Student: Which surface of the target does the binder cover?

Tutor: The target is a Maricaulis protein required for attachment to host cells, possibly just one domain of it. A helical minibinder covers a patch formed by its N-terminal stretch, a loop with adjoining strand, and a helix near the C-terminus. The complexes are computer models, and every binding outcome is a prediction drawn from them.

Student: The target sequence is: MKKALIDTVTWLAAFDGGKALIWHNEGFDDQPNLKLVETLGIDNPPDRDQGEDRPGRFPDPAHGRSAVSETDFHQQAKARFVDDVVEYLNKACAEKKFDRLVVMAPARALGEARSQFSDALAECLIEDPVDVTNEPVDKIEKRLAGLLTG

The starting binder is: SEEDLLTKEEKKALKERFKNMFKHSIEDLEEQKKIKEENPEIEEAEEHIVPIEEAIELAEASLKEIEEEEEVSFLEKLANMYIILAAIKKYRN

Structure prediction before any mutation:
Amino acid sequence: MKKALIDTVTWLAAFDGGKALIWHNEGFDDQPNLKLVETLGIDNPPDRDQGEDRPGRFPDPAHGRSAVSETDFHQQAKARFVDDVVEYLNKACAEKKFDRLVVMAPARALGEARSQFSDALAECLIEDPVDVTNEPVDKIEKRLAGLLTG
Amino acid sequence: SEEDLLTKEEKKALKERFKNMFKHSIEDLEEQKKIKEENPEIEEAEEHIVPIEEAIELAEASLKEIEEEEEVSFLEKLANMYIILAAIKKYRN
Repeated sequence: MKKALIDTVTWLAAFDGGKALIWHNEGFDDQPNLKLVETLGIDNPPDRDQGEDRPGRFPDPAHGRSAVSETDFHQQAKARFVDDVVEYLNKACAEKKFDRLVVMAPARALGEARSQFSDALAECLIEDPVDVTNEPVDKIEKRLAGLLTG
Repeated sequence: SEEDLLTKEEKKALKERFKNMFKHSIEDLEEQKKIKEENPEIEEAEEHIVPIEEAIELAEASLKEIEEEEEVSFLEKLANMYIILAAIKKYRN
């Protein structure tokens, strides 16, 4: 019990359709202490890119018989962002960056994410259907402690 | 029982965890101090027991104590270290 508490590396990913905060819990299950590892956003891709968030090629408007409305485009961008977050987490899991992952995200974002969690990630994953991306870190820690000890 | 015994490696890992938590708390406190200095109209939160400068001094003293202690002596102080960390974390808001 105490050995597992000391040796287990726990990450927390809090995301919605527009941003993700990736934390390492340097503390303990009953007294978490979150240190930010990474911030991802639709307009702020992973550090690796060095501001390589270049505009890609977009569909030629001349081919659009059915118009993609601004609302539909926005929802597609959110879905792609969630896919990018899960890809980041799957990669971190494959690289053994953590032993356990807690995901806090609204039910819609979790629904999008679930089909894309790798088998390895799914085996060490705890889901919590809540959007905490705008909450203070101490509130996130309190909720995390409840999940890990409760 | 043997389930409660910590190995030398586990004691060292625990010490390193507390060291890292205090180091990062000092970084966070210094950032909050700078924000307060740049925005003097922001009032101290009621849950802050002492001025932020004293919280920094406490965190620095705690880190120094951890760095100077052997693994066994450090374990005798765990409850105090938890209490100090909890108090310091209130300044992150």

Binder Glu44, in a loop, has no steady target contact. My colleague expects E44G to weaken binding. Is that true?

Tutor: No, predicted binding is stronger, and this mutant becomes the current lead. Gly44 makes no steady contact either, but the pose shifts: binder Leu78 and Met81 now meet target Phe28, while Leu14 leaves it. Glycine's flexibility may help the binder settle differently.

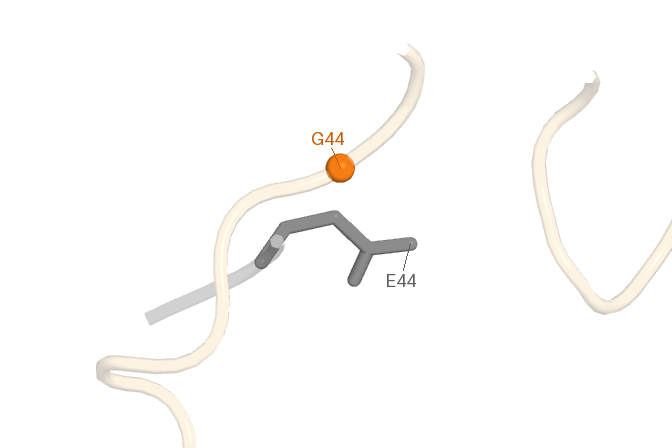
E44G, with the old binder overlaid on the new pose, the old side chain gray and the new orange; target residues, blue in close-ups, are too distant to appear. In every panel, a dashed line is a polar contact in that particular model; the text goes by what most predictions agree on, which may be fewer bonds.

Student: Binder Met21, in helix 1, rests against target Glu26 and Phe28. Does the binder attach better after M21H?

Tutor: No, far less well in the prediction, with no reliable pose. A short, rigid ring may fit poorly where a flexible chain lay.

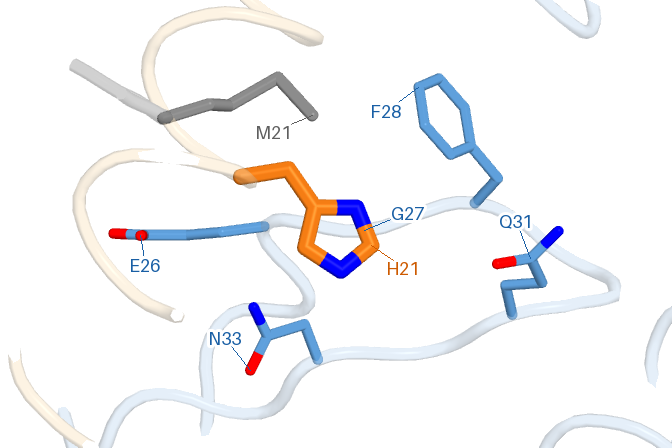
M21H beside target Glu26, Gly27 and Phe28.

Student: Binder Arg92, near the C-terminus, forms salt bridges with target Asp138 and Glu141, hydrogen-bonds to Asn33 and touches Val137. Does binding survive R92L intact?

Tutor: No, it is predicted to weaken greatly, and no convincing complex emerges. Leucine probably fails because it offers this acidic patch no charge.

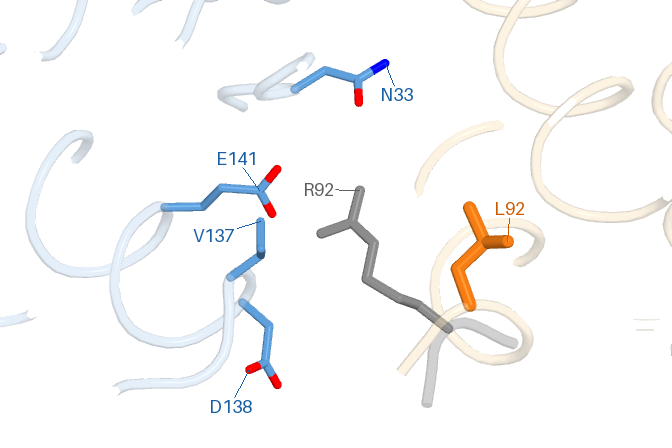
R92L with target Asn33, Val137, Asp138 and Glu141.

Student: Binder Arg17, in helix 1, touches target Leu5 and hydrogen-bonds to its backbone. Is my colleague right that R17K binds more poorly?

Tutor: Yes, much more poorly by prediction, without a dependable pose. Lysine keeps the charge, so arginine's reach and branched hydrogen-bonding tip seem to matter.

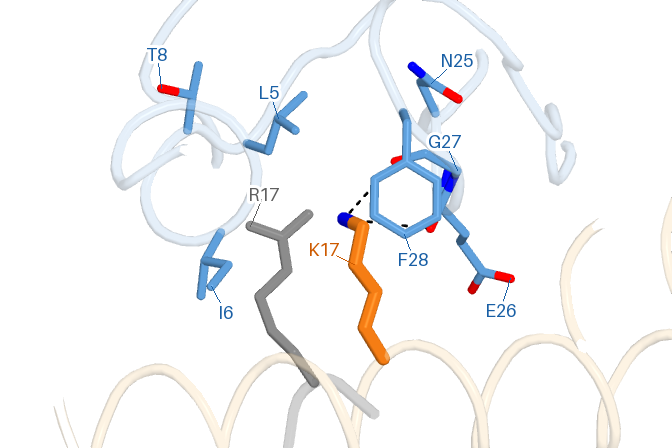
R17K near target Leu5, Thr8 and Gly27.

Student: Back at binder Arg92, paired with target Asp138 and Glu141, does R92H improve attachment?

Tutor: No, modelled attachment is far poorer, and the pose is uncertain. Histidine is short and mostly neutral, so like leucine it presumably cannot sustain those salt bridges.

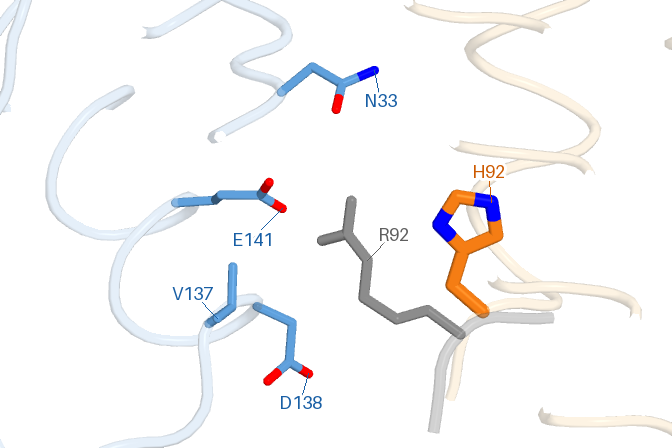
R92H with target Asn33, Val137, Asp138 and Glu141.

Student: Binder Asn20 in helix 1 grazes target Glu26, and Ser62 in helix 2 has no steady contact. Does binding withstand N20M with S62V?

Tutor: No, it is expected to weaken. Met20 leans on Glu26 and Val62 stays clear, but the pose shifts, taking binder Leu78 and Met81 off target Phe28. That loss may be the cost, though neither replacement can be singled out.

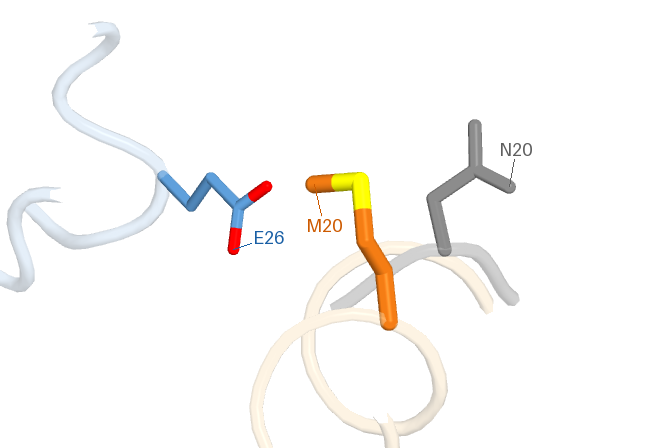
N20M beside target Glu26.

Student: Binder Leu5, in a loop, has no steady contact, while Arg17 holds the target's Leu5 backbone. My colleague thinks L5F with R17G binds more poorly. Do you agree?

Tutor: Yes, the prediction is far worse, with no trustworthy pose. Losing arginine is the likelier cause, given R17K, but L5F could contribute.

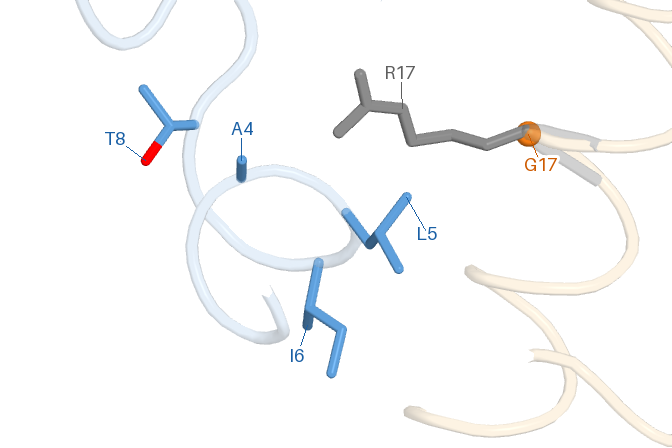
R17G overlaid on the current lead's pose, near target Ala4, Leu5, Ile6 and Thr8.

Student: In helix 1, binder His24 touches and hydrogen-bonds to target Glu26, and Asp28 pairs with target Lys35. Is attachment better after H24F with D28Q?

Tutor: Yes, predicted attachment is far better, and both enter the current lead. Phe24 lies across target Glu26, Asn33, Leu34 and Lys35, and Gln28 hydrogen-bonds to Asn33. Broader packing plausibly outweighs the lost polar pairings, though the credit cannot be divided.

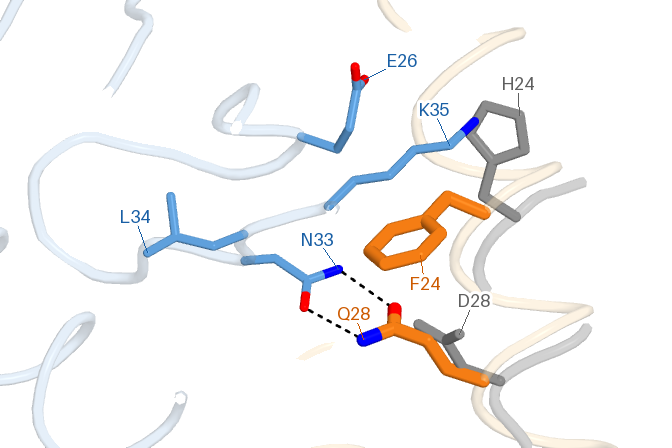
H24F and D28Q with target Glu26, Asn33, Leu34 and Lys35.

Student: Binder Arg17 now bonds to the backbone of target Asn25 and Gly27 and pairs with Glu26. Does binding survive R17L?

Tutor: No, computed binding falls sharply, leaving no credible pose. Leucine's side chain can make none of those bonds, which likely explains it.

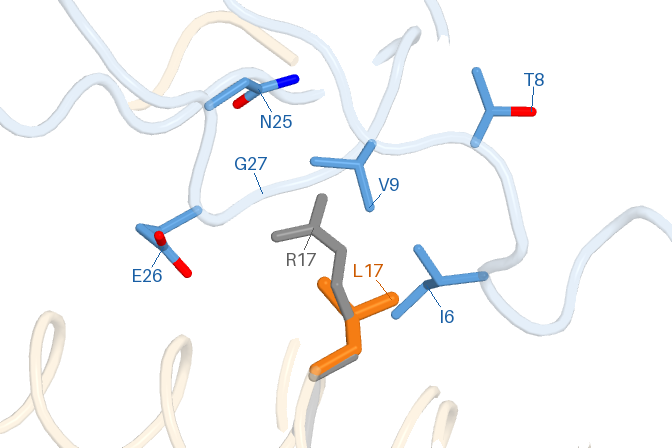
R17L overlaid on the current lead's pose, near target Asn25, Glu26 and Gly27.

Student: Binder Glu3, in the N-terminal loop, has no steady contact. Does E3S bind more poorly, as my colleague suspects?

Tutor: No, predicted binding is comparable, and the current lead stays. Ser3 also lacks steady contact, so there is probably little to gain or lose.

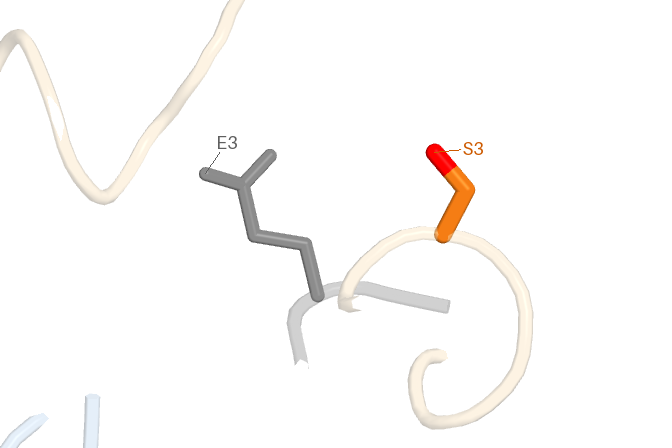
E3S, with the old binder overlaid on the new pose and no target residue near enough to draw.

Student: Binder Leu14 in helix 1 touches target Leu5. Lys89 in helix 3 pairs with target Glu141 and bonds to the Pro32 backbone. Does L14H with K89L attach better?

Tutor: No, it is modelled to attach far less well, with no clear pose. One replacement makes a hydrophobic contact polar and the other removes a salt bridge; either could be responsible.

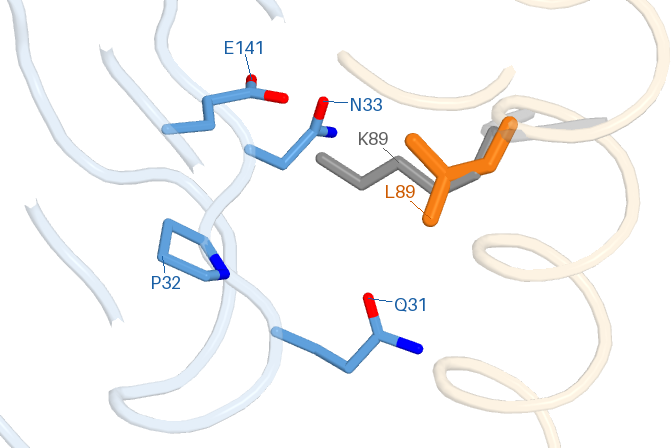
K89L overlaid on the current lead's pose, near target Pro32 and Glu141.

Student: Binder Met21 lies along target Glu26, Gly27 and Phe28, and Phe24 covers Glu26 and Asn33 through Lys35. Does binding come through M21N with F24M intact?

Tutor: No, the predicted loss is large. Met24 keeps the same neighbours, and Asn21 hydrogen-bonds to Asn33 and the Glu26 backbone but no longer reaches Phe28. Losing that reach, or the flat ring at 24, may outweigh the new bonds.

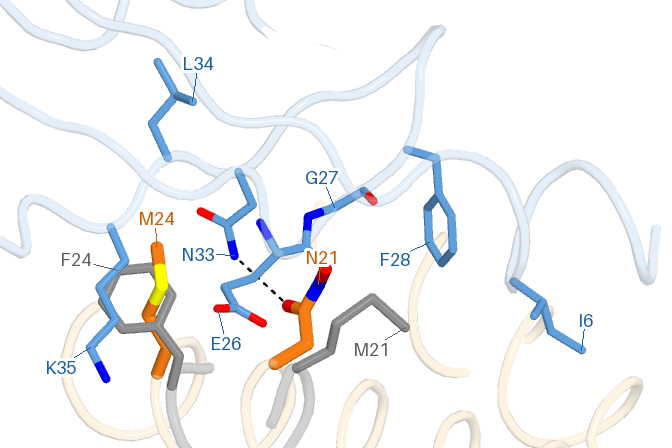
M21N and F24M with target Glu26, Phe28, Asn33 and Lys35.

Student: Binder Phe18 in helix 1 only brushes target Phe28, and Leu75 in helix 3 touches target Met1. My colleague expects poorer binding from F18H with L75M. Is that so?

Tutor: No, computed binding is similar, and neither is kept. His18 has no steady contact, and Met75 meets target Leu5 instead. These edge positions seem tolerant.

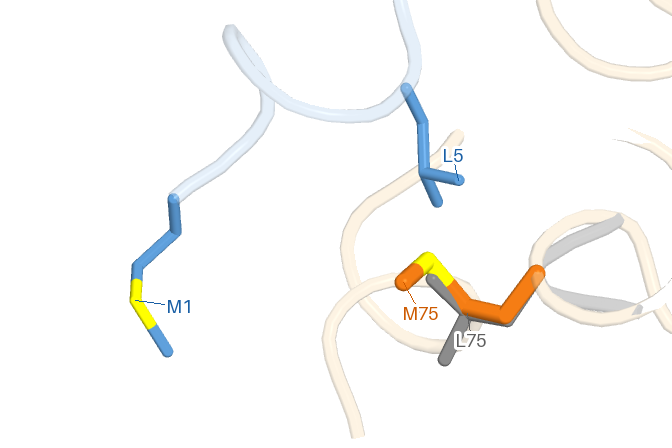
L75M with target Met1 and Leu5.

Student: Binder Met21 still rests on target Glu26, Gly27 and Phe28. Does M21K make attachment better?

Tutor: Yes, it is predicted to attach better and becomes the current lead. Lys21 still touches Glu26 and Phe28, and adds a salt bridge to target Asp7 and hydrogen bonds to the Glu26 and Gly27 backbone. Unlike histidine or asparagine, lysine seems to preserve methionine's long, flexible packing while adding a useful charge.

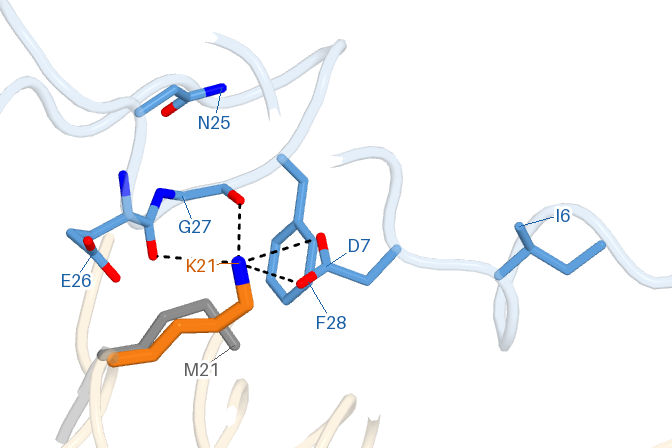
M21K with target Asp7, Glu26, Gly27 and Phe28.

Student: Binder Phe24 covers target Glu26 and Asn33 through Lys35, and Gln28 bonds to Asn33. Does binding survive F24H with Q28D?

Tutor: No, predicted binding drops steeply, with no reliable pose. Restoring the starting pair presumably sacrifices the broad packing and that hydrogen bond.

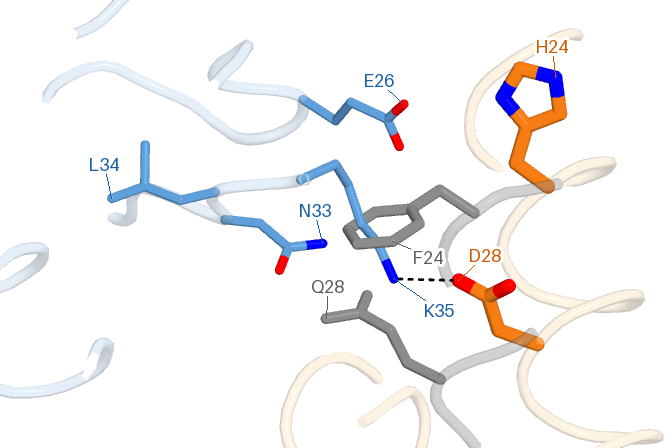
F24H and Q28D with target Glu26, Asn33, Leu34 and Lys35.

Student: Which design is best overall?

Tutor: The one carrying E44G, H24F, D28Q and M21K, with a confidently modelled interface and far better predicted binding than the start.

Its sequence is: SEEDLLTKEEKKALKERFKNKFKFSIEQLEEQKKIKEENPEIEGAEEHIVPIEEAIELAEASLKEIEEEEEVSFLEKLANMYIILAAIKKYRN

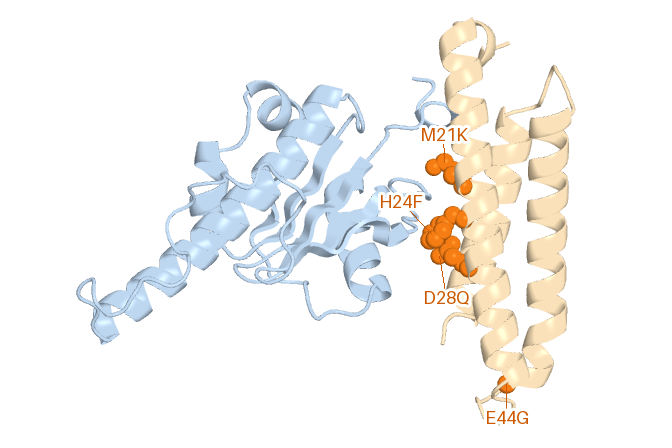
The final complex, target pale blue and binder pale orange, with side chains that differ from the start as orange spheres.

Student: What does this target want from a binder?

Tutor: The predictions favor long, positive side chains facing its acidic residues and backbone carbonyls: binder Arg17 and Lys21 at target Asp7 and the Glu26 loop, and Arg92 at Glu141, probably helped by Lys89. They favor phenylalanine at binder 24 together with glutamine at 28, both near target Asn33. Hydrophobic packing completes the modelled interface, with binder Leu78, Met81, Tyr82 and Leu85 around target Phe28, and Leu14 against target Leu5. Gly44 appears to help indirectly.

They argue against replacing Arg17, even with lysine, against short or neutral residues at 92, against histidine at 21, and against the His24 and Asp28 pair.